The target was a bacterial protein containing a cupin 2 conserved barrel domain, and the sequence used here may represent just that domain.

Target sequence: MREQKENMPVAMEQPGFKLLSPGAWGGMVVEYCECTERIDLGPMMEGLPDDKCPCPHWGYMLKGALHLQYADGTEEVIKDGDLYYMPEGHTGWFEPRSAMIIFSPEAEQKVVAEHIAKKMQG

The starting point was a 67-residue minibinder with three helices.

Starting binder sequence: QDFEGLAENFFGNMTEEEAEIAEKFAQAANQFWQLRKAGAPEEEKQKVLAKVEKYMLLLVEAFEKNQ

Co-folded model of the target and the binder:
């Protein structure tokens, strides 16, 4: 499957944050995320189990870095050039000028996406 | 400028071979996740995780070669 950027629907856009998705591949939602500013995940995750994302992610960090904290207190930094597996139970923050490719299982991604959308209405 | 071409570079230039690798990666990752949710034996999960990592590396290498 191939997709051009101009054909990728915008899934979410906020000041300093843009999320694009060409849809699902092999049972996984595929997303491209870019952050021009520091983006803290904590406010988005509030209300989820342990105030952390219950959806695992796999992918590739294209630019910048993502700083993670897990429910068990473990910390991780995903930097540009890293192939990654991000288990469920994470929160953290993006450095300014970050971009990554994200693969997430459909059912769990839907729960998190609906949660975030609800918080943005508030 | 900083983000110019990143999404296009990854998604828009994908060959049929690269799309097939991406599909296999996604299927393996989803399989790993299902095993993890089910509490499957560690050995079984690790075999699938190794497959996930293999396909992800192949996808990135194929993508970089298309540059």
């Amino acid at each position: 499957m191939r997709e051009q950027k101009e054909n990728m629907p915008v899934a979410m856009e906020q000041p300093g944050f843009k999320l694009l998705s060409p849809g699902a591949w092999g049972g996984m939602v595929v997303e491209y995320c870019e952050c021009t500013e520091r983006i803290d995940l904590g406010p988005m995750m509030e209300g989820l189990p342990d105030d952390k994302c219950p959806c695992p992610h796999w992918g590739y960090m294209l630019k910048g870095a993502l700083h993670l904290q897990y429910a068990d207190g473990t910390e991780e930094v995903i930097k540009d050039g890293d192939l990654y597996y991000m288990p469920e139970g994470h929160t953290g923050w993006f450095e300014p000028r970050s971009a990554m490719i994200i693969f997430s299982p459909e059912a769990e991604q839907k729960v998190v996406a609906e949660h975030i959308a609800k918080k943005m209405q508030g | 400028q900083d983000f110019e071409g990143l999404a296009e570079n990854f998604f828009g230039n994908m060959t049929e071979e690269e799309a097939e690798i991406a599909e296999k990666f996604a299927q393996a990752a989803n399989q790993f996740w299902q095993l993890r949710k089910a509490g499957a034996p560690e050995e079984e999960k690790q075999k699938v995780l190794a497959k996930v990592e293999k396909y992800m590396l192949l996808l990135v290498e194929a993508f970089e070669k298309n540059q």

The binding site lay across several strands of the target and their neighboring loops. It offered aromatic side chains (Trp25, Tyr32, Trp58, Tyr60, Tyr85 and Phe103), other nonpolar ones such as Met28, Leu83 and Ile101, and the acidic Glu88 and Glu108. The binder's N-terminal segment and first helix lay near target Tyr32, its second helix ran from Trp25 past Trp58 to the acidic pair, and its third helix covered Tyr60 and Leu83.

All structures and binding effects described here are model predictions, and none is an experimental finding. Each design was made from the current lead, initially the starting binder, and compared with it. Mutations always refer to the binder.

## Design 1: Phe3Glu

Phe3Glu gave a predicted loss of affinity. In the binder's N-terminal loop, Phe3 had rested against target Glu34, Cys35, Thr36, Lys63 and the stretch from Arg97 to Ala99. Glutamate gave up that packing and put a negative charge near target Glu34, while binder Leu6 lost contact with target Tyr32. Lost packing and charge repulsion probably both contributed, despite the basic residues nearby. The starting binder remained the current lead.

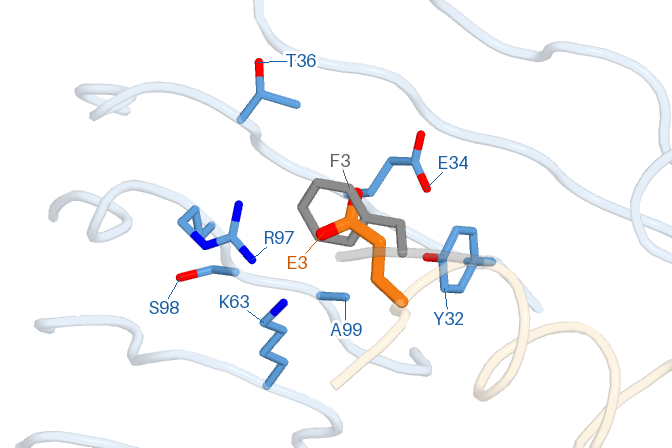
Phe3Glu near target Glu34, Lys63 and Arg97, with the old side chain in gray, the new one in orange and target residues in blue. The close-ups each come from a single predicted structure, whose polar contacts are dashed; some don't hold up in repeat predictions, and the text doesn't count them.

## Design 2: Phe11Val/Glu23His

With Phe11Val/Glu23His, computed binding went down sharply. Phe11, in the first helix, had nestled among target Met8, Pro22, Trp25, Val30, Tyr32 and Ile101, and its backbone had hydrogen-bonded to that of target Glu3. The shorter valine reached only Met8 and Tyr32, and some of binder Phe3's packing also disappeared. Position 23, in the second helix, only grazed target Trp25 and Gly26 with either side chain. An underfilled hydrophobic pocket was the likelier cause, although the mutations were not tested separately. Neither was kept.

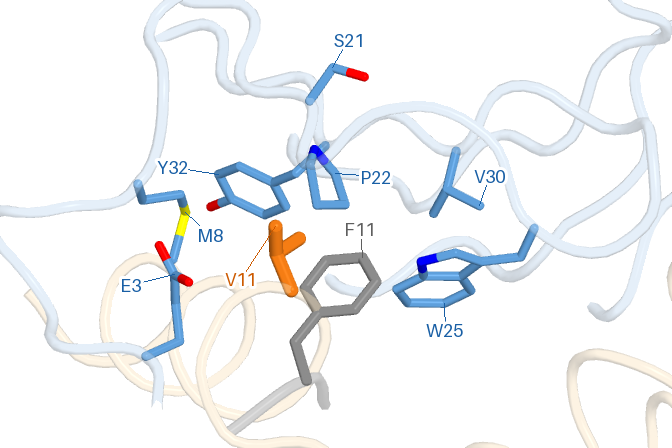
Phe11Val with target residues including Met8, Pro22, Trp25, Val30 and Tyr32.

## Design 3: Gln27Ser

Gln27Ser left predicted affinity essentially unchanged. Both glutamine and serine at this second-helix position made only glancing contact with target Gly26. Shortening a polar side chain at the rim of an interface often costs little, and here there seemed to be little to lose. The current lead kept Gln27.

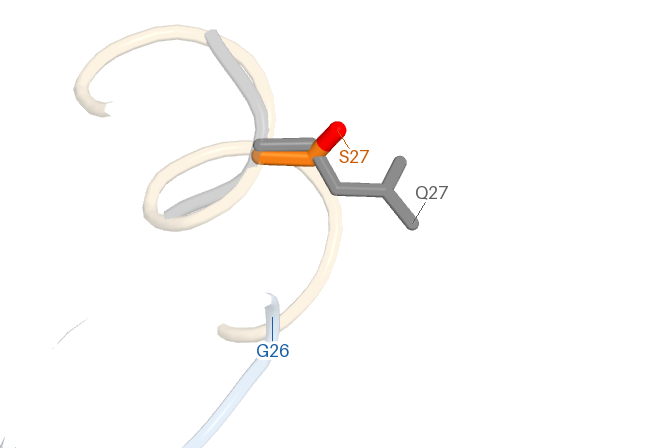
Gln27Ser beside target Gly26.

## Design 4: Phe25Ile

The modelled interaction got weaker with Phe25Ile. From the second helix, Phe25 had touched both target Trp58 and Phe103, whereas isoleucine retained only Phe103. The third helix's contacts shifted too: Leu49 met target Tyr85 and Met56 met target Phe103, while Val60 lost target Leu83. Isoleucine is hydrophobic, but apparently lacked the reach and flat face needed to span the two aromatic rings. The mutation was dropped.

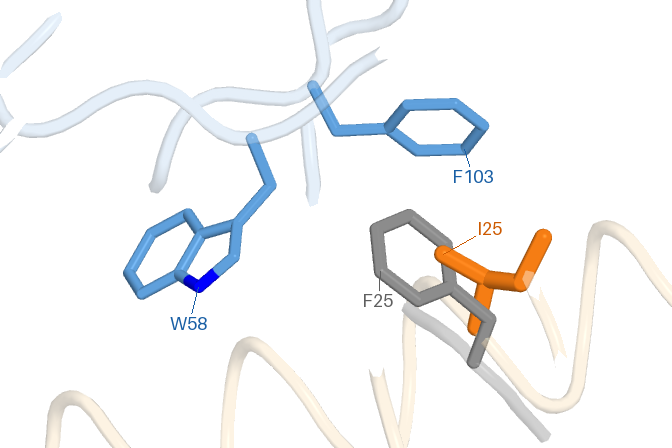
Phe25Ile with target Trp58 and Phe103.

## Design 5: Trp33Tyr/Val52Ile

Trp33Tyr/Val52Ile underperformed the current lead in silico by a wide margin. Trp33, in the second helix, had lain against target Pro56, Glu88, Pro105 and Glu108 and hydrogen-bonded to Glu108. Tyrosine still touched Pro105 and Glu108 but lost the rest, including the hydrogen bond. In the third helix, Ile52 made fuller contact with target Trp58 than valine had. The pattern suggested that tryptophan's broad ring and NH donor were hard to replace, though a cost from Ile52 could not be excluded. Both mutations were discarded.

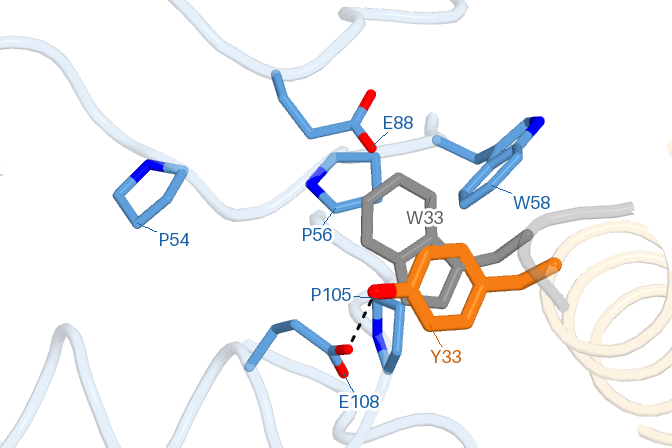
Trp33Tyr with target residues including Pro56, Glu88, Pro105 and Glu108.

## Design 6: Phe25Arg

Phe25Arg produced a large predicted loss. The variant could not be placed reliably on the target, so its contacts were unknown. Arginine can stack on aromatic rings, but replacing the phenylalanine against target Trp58 and Phe103 would probably bury a charge without a partner. Together with the isoleucine result, this suggested that position 25 needed both nonpolar character and a suitable shape. Phe25 stayed.

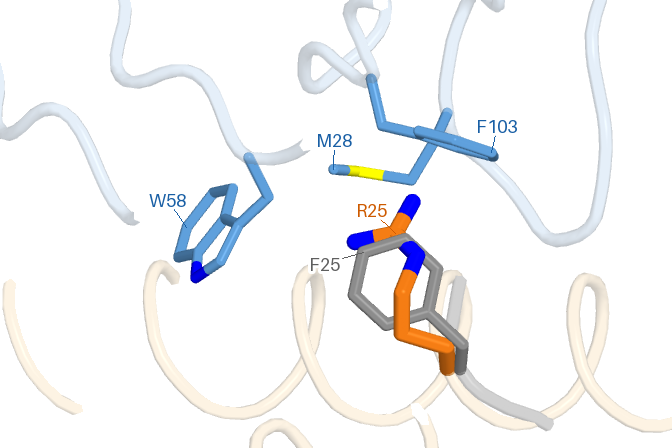
Phe25Arg, laid onto the earlier design's pose, with target Met28, Trp58 and Phe103.

## Design 7: Ala29Arg

Predicted affinity was far lower for Ala29Arg. One helical turn beyond binder Phe25, the methyl group of Ala29 had sat against target Met28 and Trp58. No trustworthy binding arrangement emerged for the variant. Where an alanine already touches the target there may be little spare room, so arginine's size was a plausible problem, perhaps compounded by its charge. It was not carried forward.

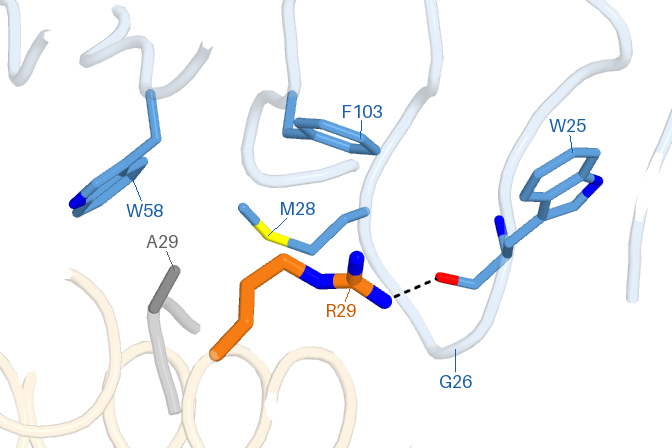
Ala29Arg among target residues including Met28, Trp58 and Phe103.

## Design 8: Lys37Arg

Computed binding held roughly steady with Lys37Arg. Lys37, farther along the second helix, had formed a salt bridge with target Glu108, and arginine did the same. Either long, positively charged side chain appeared able to serve this acidic part of the site. With no clear advantage from the swap, the current lead retained lysine.

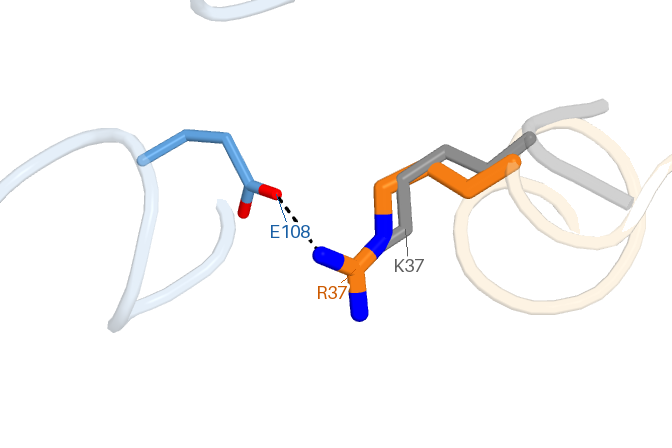
Lys37Arg with target Glu108.

## Design 9: Ala26Arg

Ala26Arg made the modelled interaction much weaker. Binder Ala26, in the second helix, had fitted against target Gly26 and Met28, and the variant's position on the target was too uncertain to interpret. Because glycine has no side chain, a helix can approach the target's backbone closely at such a spot. Arginine was probably too long to permit that approach, and it was set aside.

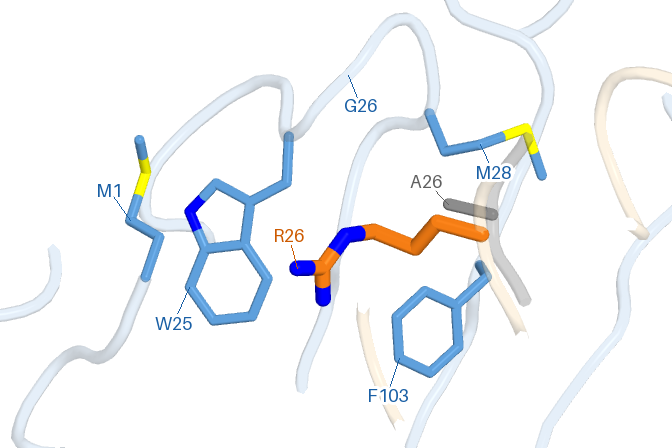
Ala26Arg near target Trp25, Gly26 and Met28.

## Design 10: Phe3Met/Met14Leu

Phe3Met/Met14Leu performed about as well as the current lead in silico. Methionine at position 3 preserved most of the phenylalanine's contacts, losing target Cys35 and Ala99. In the loop after the first helix, Leu14 kept the backbone hydrogen bond to target Arg2 but gave up the packing that Met14 had made with target Trp25. Binder Met56 also lost target Gly59.

Set beside Phe3Glu, this suggested that position 3 could accept another sizable nonpolar residue more readily than an acid, although the paired mutations might have offset each other. Neither was adopted.

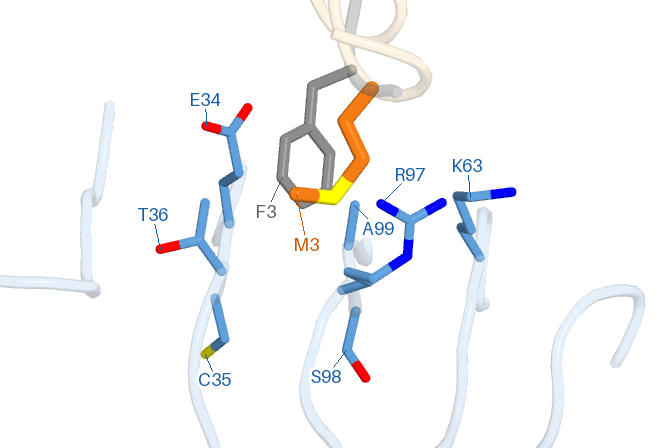
Phe3Met with target residues including Glu34, Thr36, Lys63 and Arg97.

## Design 11: Phe32Trp/Glu64Arg

Phe32Trp/Glu64Arg brought no clear predicted gain or loss. In the second helix, Trp32 touched target Trp58 and Tyr85, just as Phe32 had. In the third helix, Glu64 had merely brushed target Tyr60, whereas Arg64 hydrogen-bonded to the backbone of target Gly81. Meanwhile, binder Ala29 lost target Met28 and binder Met56 lost target Trp58. Those losses may have cancelled any benefit, or a hydrogen bond at the rim may have been worth little in competition with water. The current lead was unchanged.

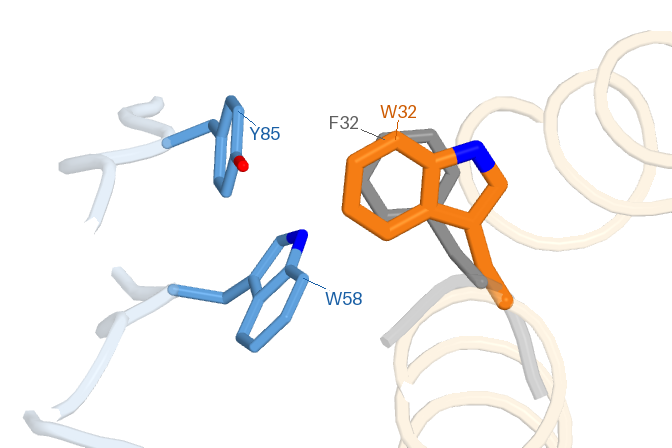
Phe32Trp with target Trp58 and Tyr85.

## Design 12: Ala29Trp

For Ala29Trp, computed binding fell steeply, and no dependable model of the complex was obtained. Tryptophan might seem chemically suited to target Met28 and Trp58, the neighbors of the original alanine. Yet both a charged and an aromatic replacement had now fared badly here. Their shared feature was bulk, making lack of space the simplest inference. Ala29 was retained.

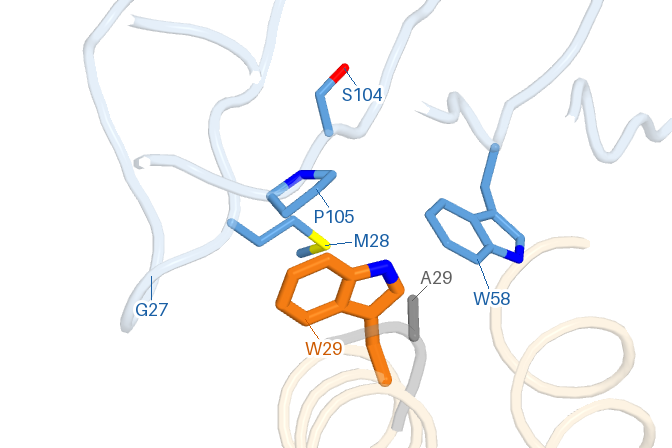
Ala29Trp near target Gly27, Met28, Trp58 and Pro105.

## Design 13: Phe11Arg

Phe11Arg led to much lower predicted affinity. The variant had no well-defined placement from which to read contacts. The original ring had occupied a largely nonpolar pocket that included target Met8, Pro22, Val30 and Tyr32, where a charged group would probably be poorly accommodated. This single mutation supported the importance of Phe11, which the earlier valine design had only suggested. The current lead kept its phenylalanine.

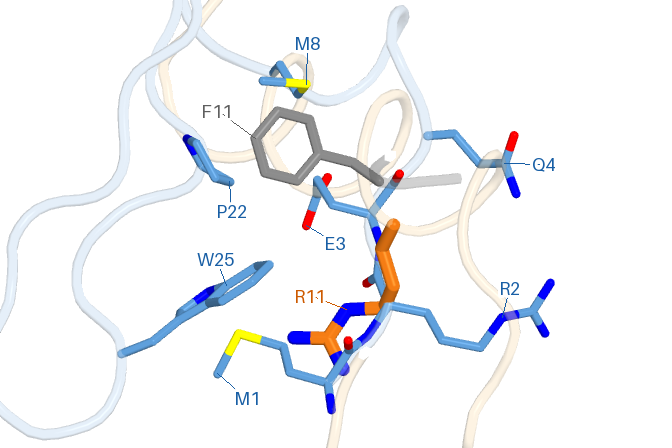
Phe11Arg, laid onto the earlier design's pose, with target residues including Glu3, Met8, Pro22 and Trp25.

## Design 14: Ala22Met/Ala26Gly

Ala22Met/Ala26Gly gave a predicted gain in affinity. In the second helix, Ala22 had touched only target Trp25, while methionine also reached target Phe103. One turn along, the binder's new Gly26 made only faint contact with target Gly26 and Met28, against which alanine had packed. Elsewhere, binder Gln1 met target Lys63 and the backbone of binder Phe3 hydrogen-bonded to target Tyr32. Phe3 lost target Cys35 and Thr36, and binder Phe11 lost target Trp25.

Methionine may have filled unused hydrophobic space, and glycine may have let the helix settle differently, but their contributions could not be separated. This design became the current lead, carrying both mutations forward.

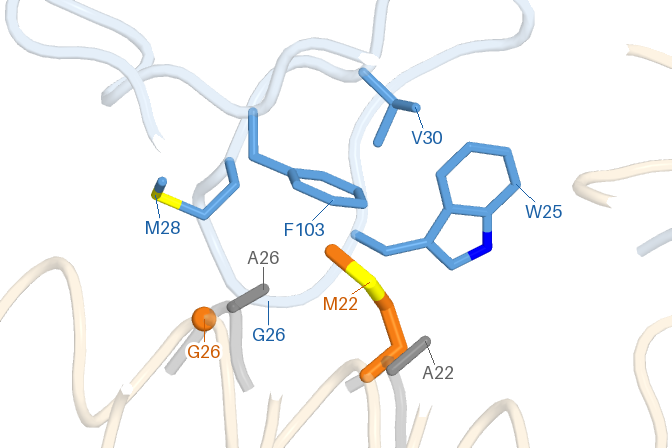
Ala22Met/Ala26Gly with target Trp25, Gly26, Met28, Val30 and Phe103.

## Design 15: Asn30Leu

Asn30Leu underperformed the new lead in silico. Asn30, in the second helix, had lightly touched target Gly26, Gly27, Met28 and Pro105, and leucine packed more fully against the last three. The binder's N-terminus also rearranged, losing the hydrogen bond to target Tyr32 while regaining Cys35 and Thr36 and forming a backbone hydrogen bond to Lys63. These contacts did not readily explain the result. Possibly the backbone of the target's glycine-rich loop was better served by a polar neighbor. Asn30 was kept.

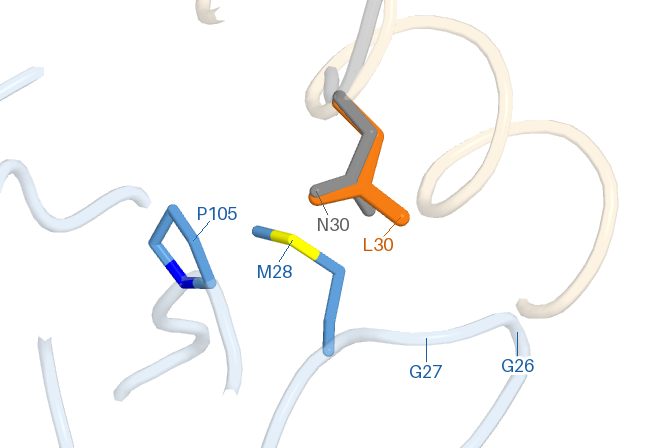
Asn30Leu with target Gly26, Gly27, Met28 and Pro105.

## Design 16: Phe32Ile

The modelled interaction was about equally strong with Phe32Ile. Isoleucine kept the phenylalanine's contact with target Trp58 but no longer reached Tyr85. Binder Phe10 lost target Phe103, and the N-terminal contacts shifted again, with binder Asp2 gaining a salt bridge to target Arg97. Considering the earlier tryptophan design as well, position 32 appeared to tolerate various hydrophobic shapes so long as they covered target Trp58. The current lead kept Phe32.

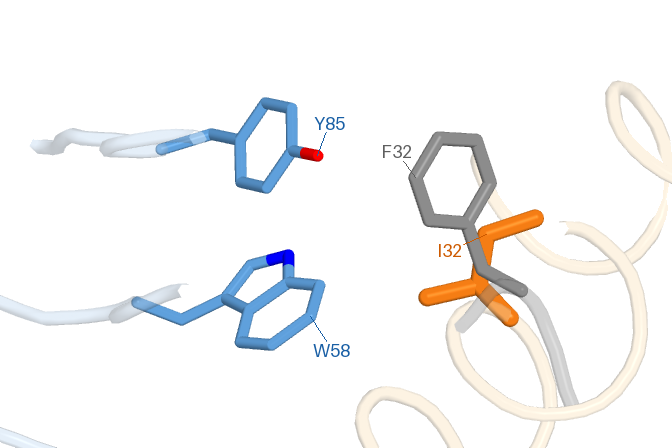
Phe32Ile with target Trp58 and Tyr85.

## Design 17: Met22Tyr

With Met22Tyr, computed binding went up. Tyrosine preserved methionine's packing against target Trp25 and Phe103 and added a hydrogen bond to the backbone of Trp25. Elsewhere in the binder, Phe3 met target Leu62, Asn13 met Arg2 and Leu49 met Trp58, while N-terminal contacts with target Tyr32, Glu34 and Lys63 were lost. As the only mutation, Tyr22 could be credited with the predicted gain, probably because its ring suited the aromatic surroundings and its hydroxyl could engage the target's backbone. This design became the current lead.

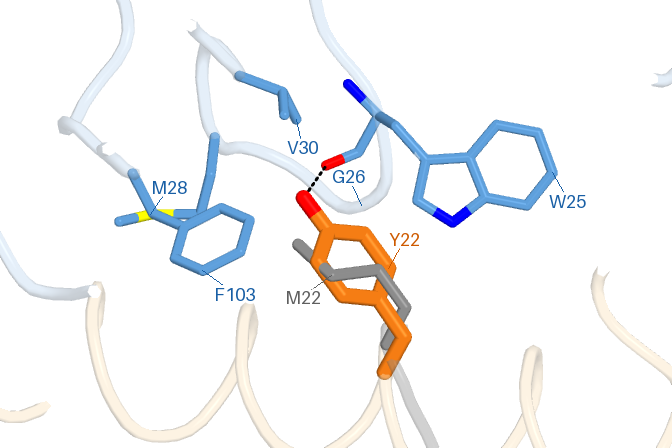
Met22Tyr with target Trp25, Gly26, Met28, Val30 and Phe103.

## The best design and what the target favors

The best design overall differed from the start by Ala22Tyr/Ala26Gly. Its predicted affinity was far higher than the starting binder's, and its interface was modelled with confidence.

Final binder sequence: QDFEGLAENFFGNMTEEEAEIYEKFGQAANQFWQLRKAGAPEEEKQKVLAKVEKYMLLLVEAFEKNQ

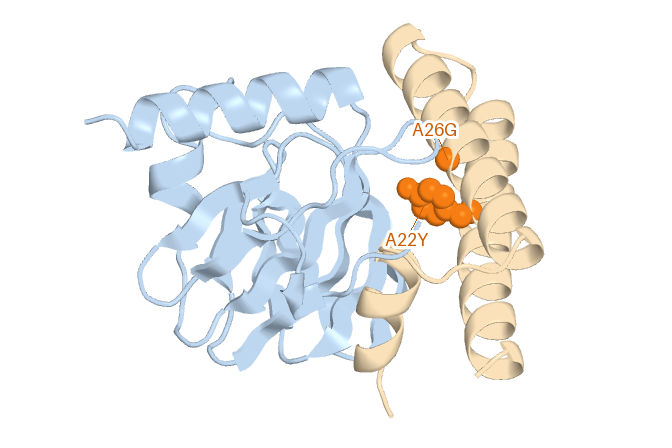
The whole final complex, with the target in pale blue, the binder in pale orange and the side chains that differ from the start as orange spheres.

The predictions favored aromatic side chains at several binder positions: Phe11 in the pocket around target Met8, Pro22, Val30 and Tyr32; Tyr22 against target Trp25 and Phe103; and Phe25 spanning target Trp58 and Phe103. Trp33, packing on target Pro56 and Pro105 and hydrogen-bonding to Glu108, also seemed important, although it was only replaced in a double mutant. Between these anchors they favored small residues, with alanine at 29 and glycine or alanine at 26.

Polar residues suited the margins. Asn30 hydrogen-bonded to the backbone of target Gly27 in the final model, and either lysine or arginine at 37 paired with target Glu108. Binder positions 3 and 32 tolerated other nonpolar side chains, and position 27 accepted serine. The salt bridge from binder Arg36 to target Glu88, and the packing of Met56, Leu57 and Val60 around target Tyr60 and Leu83, were present in both the starting and final models but were never tested by mutation.

The predictions argued against bulk at binder positions 26 and 29, arginine or smaller branched side chains at 11 and 25, glutamate at 3 and leucine at 30. They favored a binder that covered the target's aromatic surface, stayed small where the helix approached closely, and offered polar partners to the nearby backbone and acidic side chains.